Substitutions in a nanobody against the CSD domain-containing protein from Rubrivirga

The target is the CSD domain-containing protein from Rubrivirga.

Target sequence, numbered from 1 along the chain: MIKGTITQFDARRGTGFVRHHRGDHGIPFSLRHAADHDLAHGDAVEFTVRGGKAGVAAHGVRRVRATS

Starting nanobody, also numbered from 1 along its chain: QVQLQESGGGLVQAGGSLRLSCAASGRFFWYLIIGWFRQAPGKEREFVAAIALIGDETKYVDSVKGRFTISRDNSKNTVYLEMNSLKPEDTAVYYCGAIWFNDEIGRKVSDYRYWGQGTQVTVSS

In silico complex, binder last:
């Protein structure tokens, strides 16, 4: 899992972008492939990267819980 | 979709050095694991070294530790394999492979999805 931040989120469309802090570009994601559905811009998340015929996307996006 | 192109191979005498380059296409370079593999005539392609670009973690096969160094230049979307103290046993076609980052660096050919065309390294005695 890659740790990153939601940099854009469109709640109407259920889509957004996630980015690792060292990465230059955000990776698109959809709530259809996310592990959490209550996501917003600025959330700290973890995700995987998948390639496919539609292009690169983030999968399994879920909020990272604070360290106890 | 990731496209890879190796370069920097050639003929060198034992004890010499070469630097291989693996240029990667695309905007998502930071999210790749890039590995070097090699294939000698009549042998299977085998792991040499890899780097996870997001965290700079590296792995090497034991036979090249201390002699080979993997590095990167993010401005050129390029990974390098600096090979020093070369031996005739290092003679092979060297390939770079890539896959999207996961939790650990894979050492098997089957762990990598995208491949370059290869570059020949020949070490003479």
């Amino acid at each position: 899992m890659i740790k990153g931040t939601i940099t854009q989120f469109d709640a109407r469309r259920g889509t957004g972008f996630v980015r690792h802090h060292r990465g230059d570009h955000g990776i698109p994601f959809s709530l259809r492939h996310a592990a959490d559905h209550d996501l917003a811009h600025g959330d700290a998340v973890e995700f995987t990267v998948r390639g496919g015929k539609a292009g690169v996307a983030a999968h399994g996006v879920r909020r990272v819980r604070a360290t106890s | 979709q990731v496209q890879l192109q190796e370069s920097g191979g050639g003929l060198v005498q034992a004890g010499g050095s070469l630097r291989l380059s693996c240029a990667a296409s695309g905007r998502f370079f930071w999210y790749l694991i890039i590995g070097w593999f090699r294939q000698a005539p009549g042998k299977e392609r085998e792991f040499v070294a890899a780097i996870a670009l997001i965290g700079d973690e590296t792995k090497y096969v034991d036979s090249v530790k201390g002699r080979f160094t993997i590095s990167r230049d993010n401005s050129k979307n390029t990974v390098y394999l600096e090979m020093n103290s070369l031996k005739p046993e290092d003679t092979a076609v060297y390939y770079c492979g890539a896959i999207w980052f996961n939790d650990e660096i894979g050492r098997k050919v089957s762990d990598y999805r995208y491949w370059g065309q290869g570059t020949q390294v020949t070490v003479s005695s």

Every structure and every binding outcome described here is computed by structure-based prediction; none has been measured.

1. What happens when the starting nanobody takes four substitutions at once, Arg27Ser and Trp30Asp in its first binding loop (CDR1) and Trp100Leu and Phe101Leu in its third (CDR3)? This design is less likely to bind, by the model, so the starting nanobody stays the running best. In the starting nanobody, Arg27 packs against the target's His25, Trp30 lies over the target's Arg22, Gly23 and Asp24, Trp100 rests on Val49 and Val56, and Phe101 covers Ile2. With the substitutions, none of the four new side chains is placed with confidence. A likely reason is the loss of large side-chain surface at several points together, though the design cannot show which change matters most.

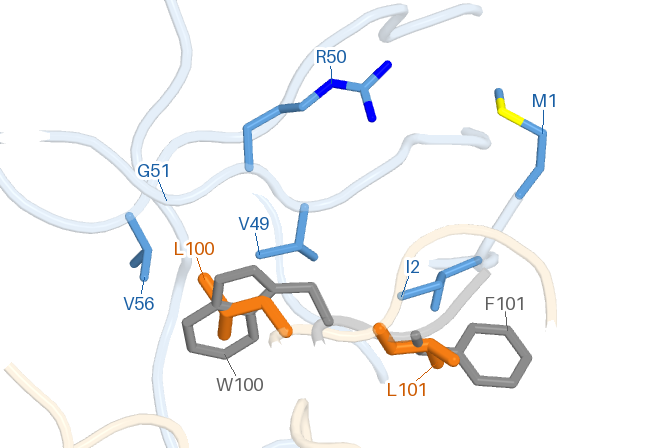
Close-up of Trp100Leu and Phe101Leu near the target's Ile2, Val49 and Val56, with the old side chains in gray, the new ones in orange and the target's residues in blue. The close-ups each come from a single predicted structure, whose polar contacts are dashed; the discussion ignores those that don't recur across predictions.

2. What does the single substitution Tyr31Trp do in CDR1? The design is inferior by the score, and the running best is unchanged. Tyr31 of the nanobody sits among the target's Ile2, His20, Gly23, Ile27, Phe47 and Val49, and its side chain also hydrogen-bonds to the backbone of His20 and His25. Once tryptophan takes its place, the model offers no dependable position for the residue. Tryptophan is aromatic too, but it is bulkier and has no hydroxyl group, which may be why it cannot stand in for tyrosine here.

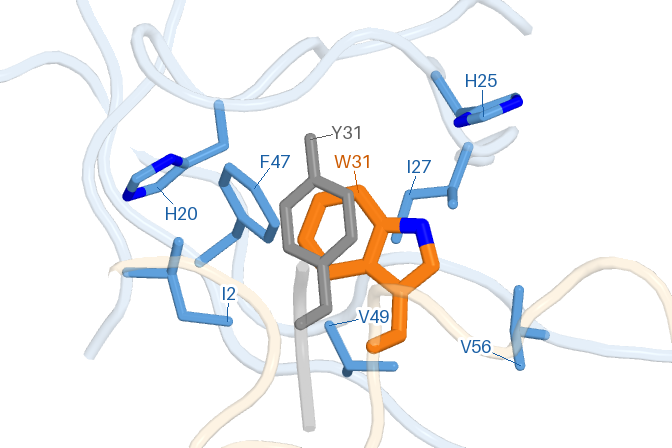
Close-up of Tyr31Trp near the target's Ile2, His20, His25 and Ile27.

3. How does the nanobody respond to Asp103Pro in CDR3? By the score it is about level with the running best, which therefore stays in place. The side chain of Asp103 hydrogen-bonds to the backbone of the target's Met1. Proline has no side-chain group that can do this, and no lasting contact with the target replaces the bond. Since the score hardly moves, this one hydrogen bond probably adds little to the predicted binding.

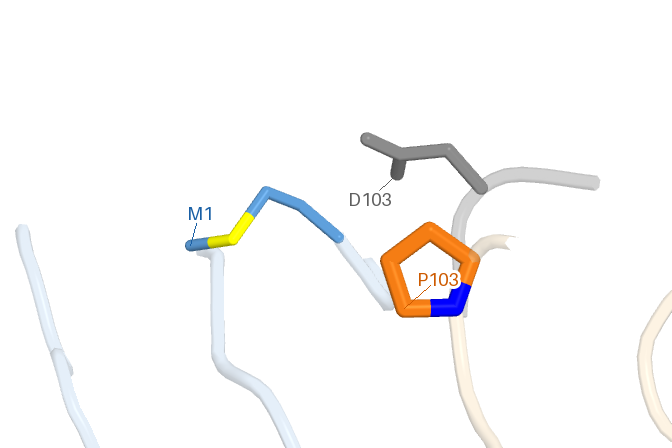
Close-up of Asp103Pro near the target's Met1.

4. What if two CDR1 residues change together, Phe28Tyr and Trp30Glu? This design is more likely to bind, by the model, and both substitutions carry forward in a new running best. Tyr28 keeps the packing that Phe28 had on the target's His25, Ile27 and Val56. Position 30 changes character: Trp30 packed on Arg22, Gly23 and Asp24, whereas Glu30 packs on Gly23 and Asp24 and hydrogen-bonds to the backbone of Asp24 and His25 and to the His25 side chain. Asn102 of the nanobody also gains a backbone-to-backbone hydrogen bond with Met1. Glu30 does lie close to Asp24, which has the same negative charge; the new hydrogen bonds may outweigh that cost, but the pair was tested only together.

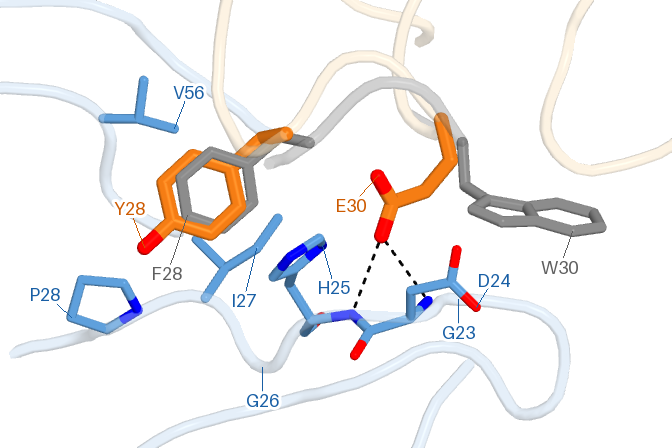
Close-up of Phe28Tyr and Trp30Glu near the target's Asp24, His25, Ile27 and Val56.

5. Can the running best take Tyr28Met and Tyr31Phe in CDR1, Ile54Thr in the second binding loop (CDR2) and Asn102Glu in CDR3? With all four, it is far less likely to bind, by the model, and the running best stands. Before the change, Tyr28 packs on the target's His25, Ile27 and Val56; Tyr31 packs on Ile2, His20, Ile27 and Val49 while hydrogen-bonding to the backbone of His20 and His25; Ile54 packs on His20 and Arg22; and Asn102 hydrogen-bonds to the Met1 backbone. Afterwards, the model is unsure where any of the four replacements sits. Phenylalanine lacks the hydroxyl of Tyr31, which may contribute, but the blame cannot be divided among the four.

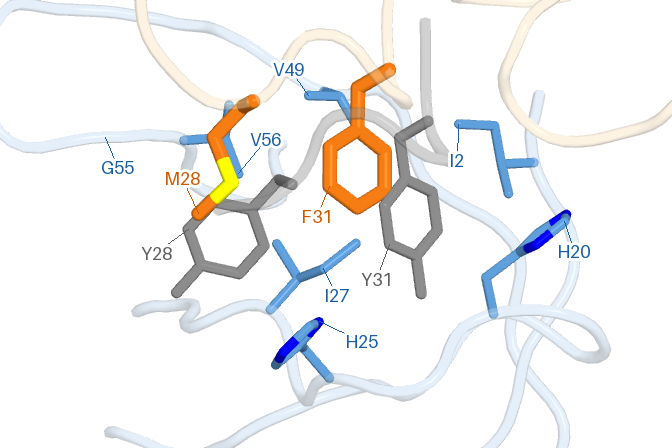
Close-up of Tyr31Phe and Tyr28Met near the target's Ile2, His20, His25 and Ile27.

6. What follows from Tyr28Arg in CDR1 combined with Asp56Ser in CDR2? The result is inferior by the score, and neither substitution is kept. Tyr28 had packed on the target's His25, Ile27 and Val56. Arg28 still touches Val56 and its side chain hydrogen-bonds to the backbone of Gly26, but it leaves His25 and Ile27. Nearby, the nanobody's Arg27 loses both its packing on His25 and its backbone hydrogen bond to that residue, and Asn102 loses its backbone bond with Met1. Position 56 has no lasting contact either way. Arginine's charge probably suits the greasy Ile27 less well than an aromatic ring does.

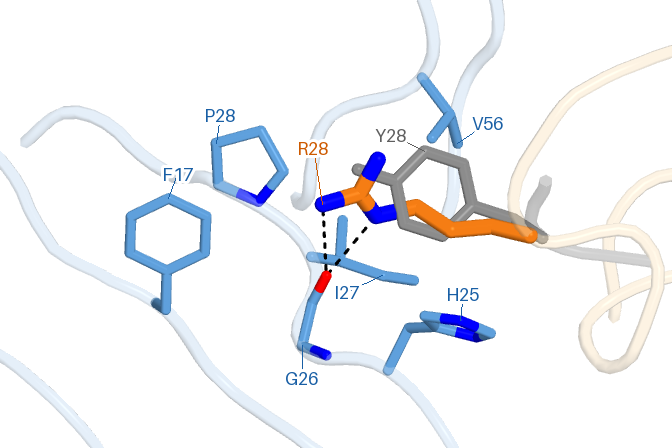
Close-up of Tyr28Arg near the target's His25, Gly26, Ile27 and Val56.

7. How does the smaller side chain of Phe101Val fare in CDR3? The design is superior by the score and becomes the running best, with Val101 carried forward. Both the old phenylalanine and the new valine pack on the target's Ile2. Elsewhere, the nanobody's Trp100 gains packing on Gly51, while Asn102 loses its backbone-to-backbone hydrogen bond with Met1. Valine is still hydrophobic, which fits its place against Ile2, but these contacts do not really explain why it should do better than phenylalanine.

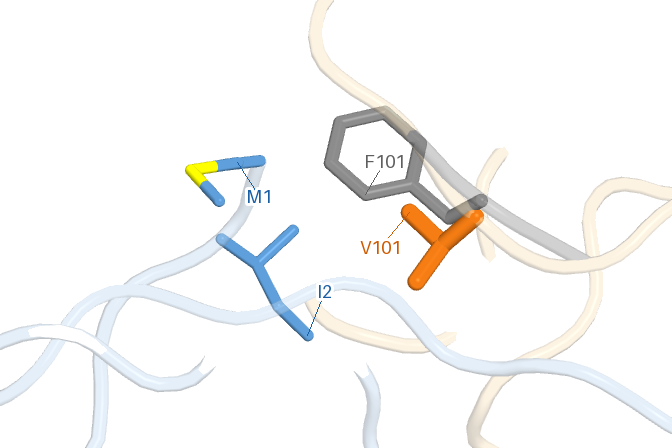
Close-up of Phe101Val near the target's Met1 and Ile2.

8. What becomes of a design with Tyr31Phe in CDR1, Asp56Gly in CDR2, and Ile99Val and Val101Tyr in CDR3? By the score it is far inferior, so the running best does not change. Tyr31 had packed on the target's Ile2, His20, Ile27 and Val49 and hydrogen-bonded to the backbone of His20 and His25, and Val101 had packed on Ile2. Asp56 and Ile99 had no lasting contact with the target. None of the four new residues receives a trustworthy position. Losing the Tyr31 hydroxyl is one plausible cause, yet the larger residue at 101 changes in the same design, and the two effects cannot be told apart.

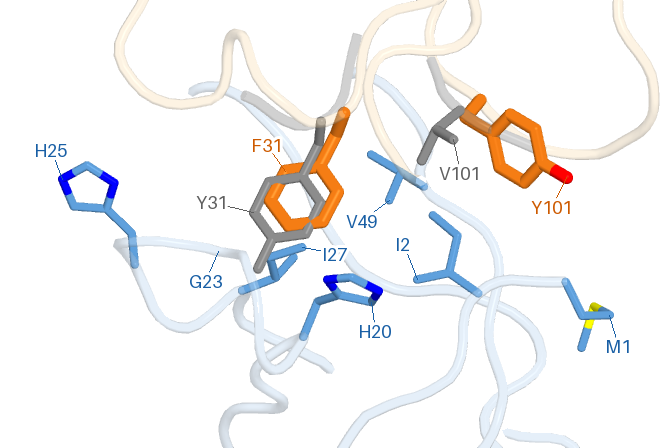
Close-up of Tyr31Phe and Val101Tyr near the target's Ile2, His20, His25 and Val49.

9. Does Tyr114Trp, near the end of CDR3, alter the prediction? The design scores about the same as the running best, which is retained. Tyr114 only grazes the target's Gly51, and Trp114 makes no lasting contact at all. Other nanobody residues lose some packing as well: Tyr28 on Ile27, Glu30 on His25 and Tyr31 on Val49. Those losses might suggest weaker predicted binding, but the score does not show it, and the contacts give no clear reason. Position 114 itself seems to matter little.

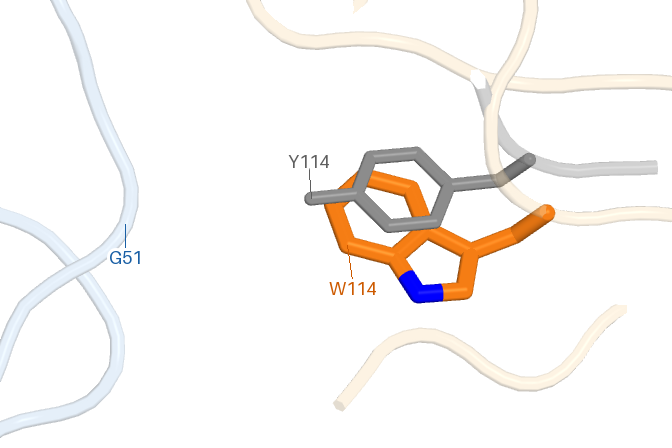
Close-up of Tyr114Trp near the target's Gly51.

10. What do the neighboring CDR1 substitutions Glu30Pro and Tyr31Gln do together? They leave the nanobody much less likely to bind, by the model, and the running best remains. Glu30 had hydrogen-bonded to the backbone of the target's Asp24 and His25 and to the His25 side chain, while Tyr31 had packed on Ile2, His20, Ile27 and Val49 and hydrogen-bonded to the backbone of His20 and His25. In the new design, neither residue is modelled reliably against the target. Proline has no polar side-chain group to replace glutamate's, and glutamine has no aromatic ring to replace tyrosine's; either loss, or both, could be responsible.

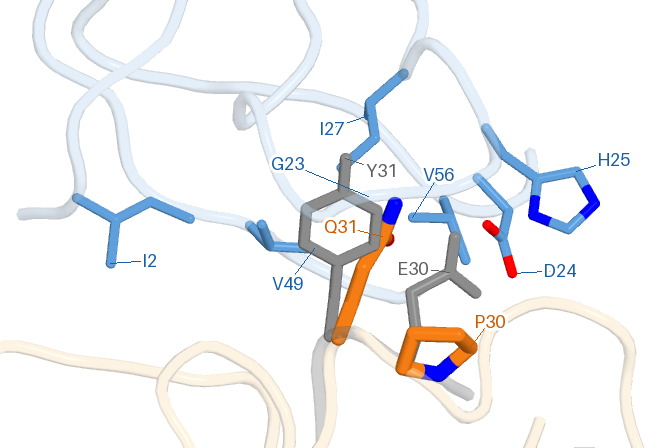
Close-up of Tyr31Gln and Glu30Pro near the target's Ile2, Asp24, His25 and Ile27, with the variant laid onto the earlier design's pose.

11. What if Tyr31 alone becomes arginine, as Tyr31Arg? The design is far inferior by the score, and tyrosine stays in the running best. The tyrosine being replaced packs on the target's Ile2, His20, Ile27 and Val49 and hydrogen-bonds through its side chain to the backbone of His20 and His25. The prediction gives Arg31 no firm location. Arginine can form hydrogen bonds, but it is positively charged and not aromatic, so it is probably a poor match for a site lined in part by Ile2, Ile27 and Val49.

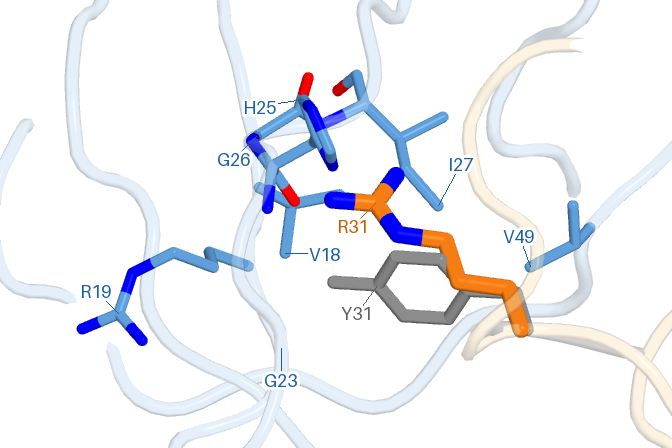
Close-up of Tyr31Arg near the target's Gly23, His25, Ile27 and Val49, with the variant laid onto the earlier design's pose.

12. What does Gly55Trp bring to CDR2? It makes the nanobody more likely to bind, by the model, and Trp55 enters the running best. Gly55, which has no side chain beyond a hydrogen, had only a passing contact with the target's Arg22. Trp55 packs on Ile2. A large aromatic side chain covering a hydrophobic residue is a reasonable explanation for the gain, and as the only substitution in this design it can be credited with the result.

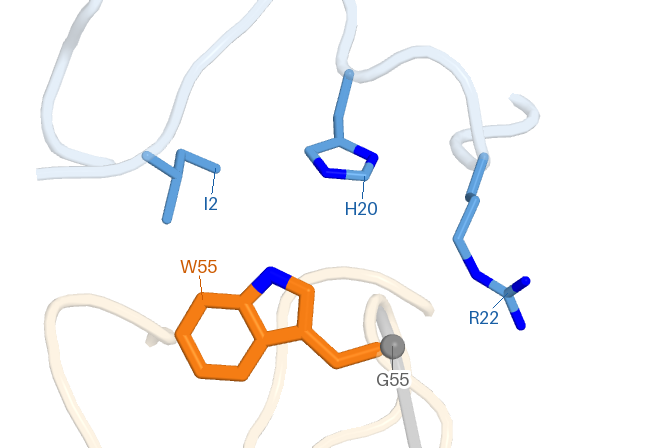
Close-up of Gly55Trp near the target's Ile2, His20 and Arg22.

13. How does the neighboring CDR2 position respond to Ile54Asn? The design is much less likely to bind, by the model, and isoleucine remains in the running best. Ile54 packs on the target's His20 and Arg22, and its backbone hydrogen-bonds to Arg22. With asparagine, the predicted placement of the residue is no longer reliable. Asparagine is polar and has less hydrophobic surface than isoleucine, which probably makes it a weaker packing partner here.

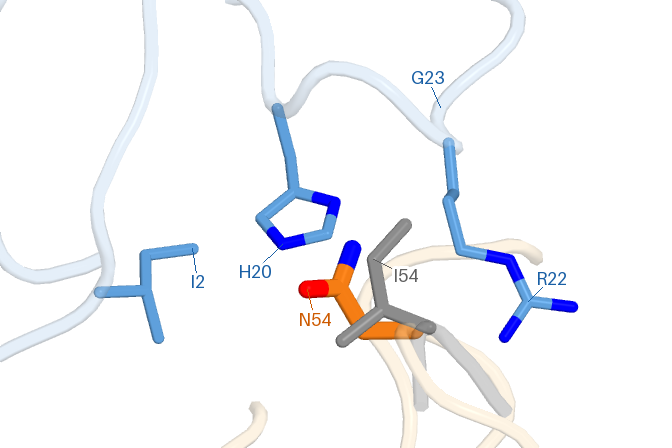
Close-up of Ile54Asn near the target's His20 and Arg22.

14. What is the effect of Glu30Gln in CDR1 with Asn102Met in CDR3? The combination is inferior by the score, and the running best keeps both original residues. Gln30 still packs on the target's Asp24 and hydrogen-bonds to its backbone, but the hydrogen bonds from Glu30 to His25 are gone, as is the packing on Gly23. Met102 loses the side-chain bond that Asn102 made to the Met1 backbone. There are gains too: Arg27 hydrogen-bonds to His25, and Tyr31 packs on Gly23. Glutamine lacks glutamate's negative charge, which may weaken its pairing with His25, though the change at 102 could also contribute.

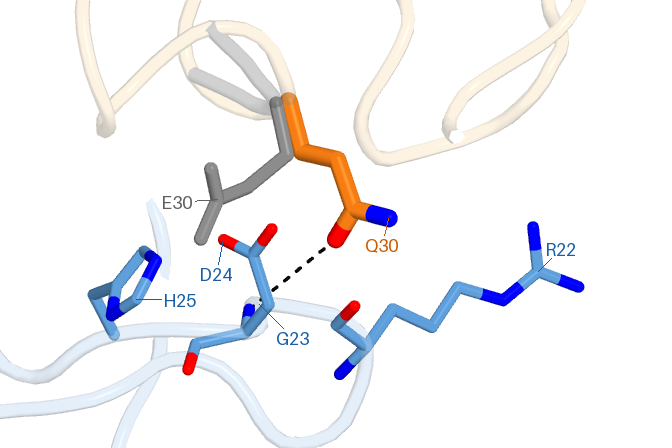
Close-up of Glu30Gln near the target's Gly23, Asp24 and His25.

15. What happens with Ile54Leu in CDR2 and Asn102Thr in CDR3? The score is about equal to that of the running best, so neither substitution is carried forward. Leu54 keeps everything Ile54 had: packing on the target's His20 and Arg22, and a backbone hydrogen bond to Arg22. Thr102 has no lasting contact, so the bond from Asn102 to the Met1 backbone is lost, while Tyr31 gains packing on Gly23. Leucine and isoleucine are similar in size and both hydrophobic, which probably explains why position 54 tolerates the exchange.

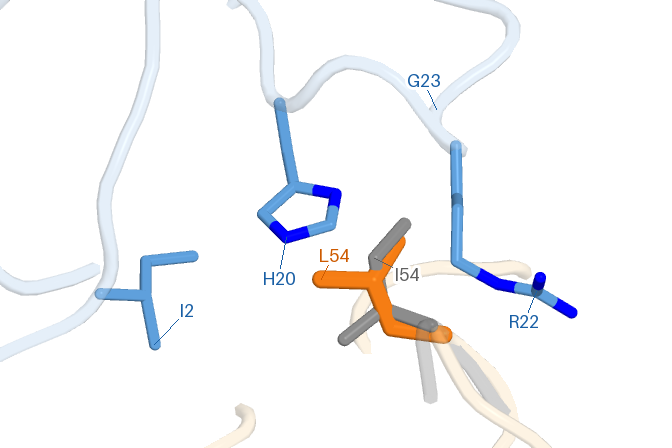
Close-up of Ile54Leu near the target's His20 and Arg22.

16. What if Ile54Leu is joined by Ala52Arg in CDR2 and by Lys108Asp and Arg113Gln in CDR3? This design is superior by the score, and all four substitutions pass into the running best. Leu54 packs on the target's His20 and Arg22 as Ile54 did, but without the backbone hydrogen bond to Arg22. Positions 52, 108 and 113 have no lasting contact before or after. Tyr31 gains packing on Gly23 and Trp55 gains packing on His20, while Asp56 loses a salt bridge with Arg22 and Asn102 loses its bond to the Met1 backbone. This mixed account does not explain the improvement, and no single substitution can claim it.

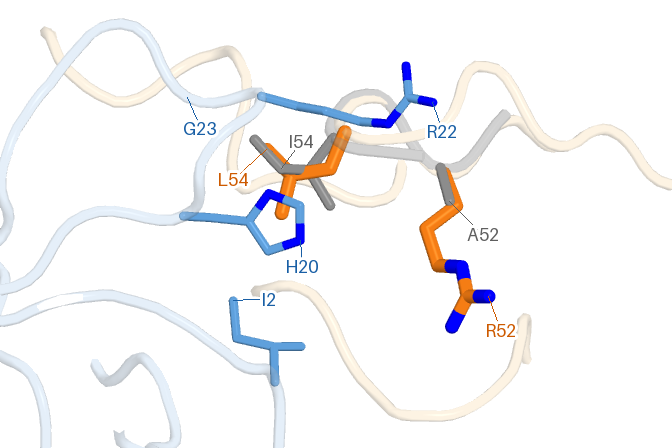
Close-up of Ile54Leu and Ala52Arg near the target's His20 and Arg22.

17. How does the running best cope with Tyr28Leu and Tyr31Trp in CDR1, Leu54Arg in CDR2 and Asp103Ser in CDR3? It becomes far less likely to bind, by the model, and none of the four is kept. The contacts at stake are Tyr28 on the target's His25, Ile27 and Val56; Tyr31 on Ile2, His20, Gly23 and Ile27, with its hydrogen bonds to the backbone of His20 and His25; Leu54 on His20 and Arg22; and Asp103 with the Met1 backbone. All four replacements are left without a convincing position. Arg54 would bring a positive charge near the target's Arg22, which may hurt, but the other changes could be as important.

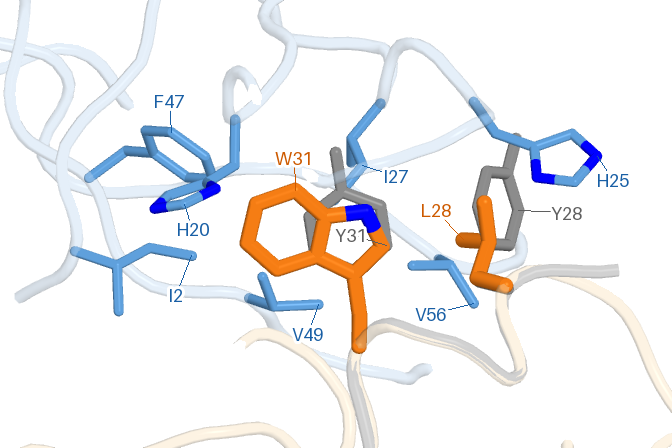
Close-up of Tyr31Trp and Tyr28Leu near the target's Ile2, His25, Ile27 and Val56, with the variant laid onto the earlier design's pose.

18. What do Tyr31Glu in CDR1 and Val101Trp in CDR3 do as a pair? The design is far inferior by the score, and the running best holds. Tyr31 had packed on the target's Ile2, His20, Gly23 and Ile27 and hydrogen-bonded to the backbone of His20 and His25; Val101 had packed on Ile2. Neither Glu31 nor Trp101 is given a position worth trusting. Glutamate puts a negative charge where an aromatic ring had met hydrophobic residues, a likely handicap, but the much larger side chain at 101 may share the blame.

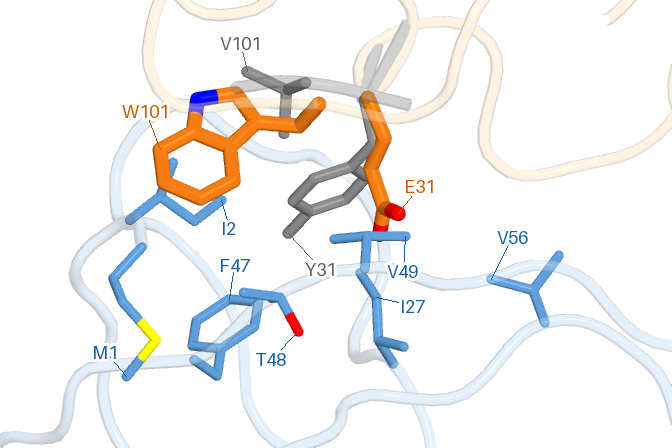
Close-up of Tyr31Glu and Val101Trp near the target's Ile2, Ile27 and Val49, with the variant laid onto the earlier design's pose.

19. And what does Tyr31Pro do on its own? It leaves the nanobody much less likely to bind, by the model, so Tyr31 stays. The contacts given up are the packing on the target's Ile2, His20, Gly23 and Ile27 and the side-chain hydrogen bonds to the backbone of His20 and His25. Pro31 has no well-supported place in the predicted complex. Proline is small, with neither an aromatic ring nor a hydroxyl, so it probably cannot supply either kind of contact.

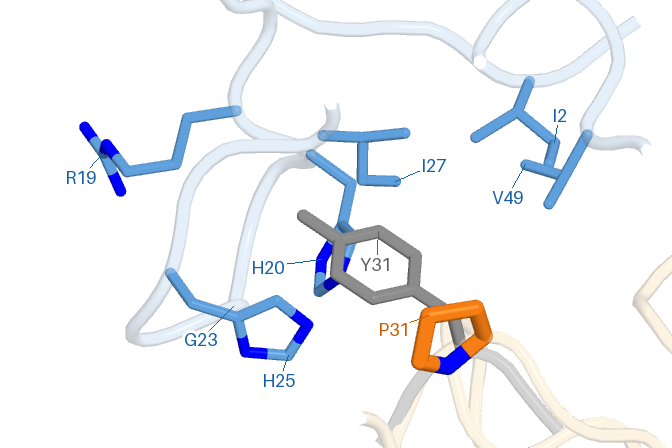
Close-up of Tyr31Pro near the target's Ile2, His20, His25 and Ile27.

Which design is the overall best? It is the one from paragraph 16, far more likely to bind than the starting nanobody, by the model. It carries Phe28Tyr, Trp30Glu, Ala52Arg, Ile54Leu, Gly55Trp, Phe101Val, Lys108Asp and Arg113Gln.

Overall best design: QVQLQESGGGLVQAGGSLRLSCAASGRYFEYLIIGWFRQAPGKEREFVAAIRLLWDETKYVDSVKGRFTISRDNSKNTVYLEMNSLKPEDTAVYYCGAIWVNDEIGRDVSDYQYWGQGTQVTVSS

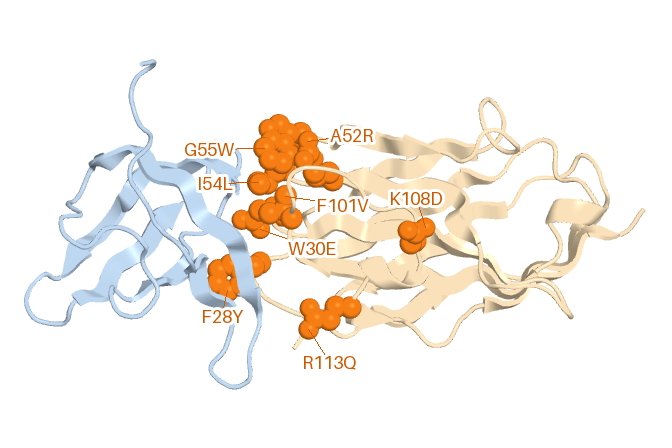
The whole final complex, with the target in pale blue, the nanobody in pale orange and the side chains that differ from the start shown as orange spheres.

What does this target want from a binder? Above all, the predictions favor tyrosine at position 31, where a ring packs among Ile2, His20, Gly23 and Ile27 and a hydroxyl can reach the backbone of His20 and His25. Tryptophan, arginine and proline each do worse there as single substitutions, and phenylalanine, glutamine and glutamate appear only in combinations that also do worse. Beside it, position 28 seems to want an aromatic side chain against His25, Ile27 and Val56; arginine, methionine and leucine all appear in poorer designs, though never alone.

At position 30, the predictions favor glutamate, which hydrogen-bonds around Asp24 and His25. Aspartate, glutamine and proline fare worse there, but always with other changes. Position 54 calls for a hydrophobic side chain, isoleucine or leucine, against His20 and Arg22. Asparagine is clearly unfavorable, and threonine and arginine are doubtful. Next to it, tryptophan at 55 is a well-isolated gain, covering Ile2 and, in the final design, His20.

In CDR3, valine at 101 is favored over phenylalanine against Ile2; tyrosine and tryptophan look risky there, but were tried only alongside changes to Tyr31. Trp100 packs on Val49, Arg50 and Val56 and is sensibly kept, although its importance was never isolated. The hydrogen bonds to Met1 from positions 102 and 103 look less critical, since designs without one or the other can hold their score. The benefit of the changes at 52, 108 and 113 remains unexplained, because those residues make no lasting contact and were changed only as a group.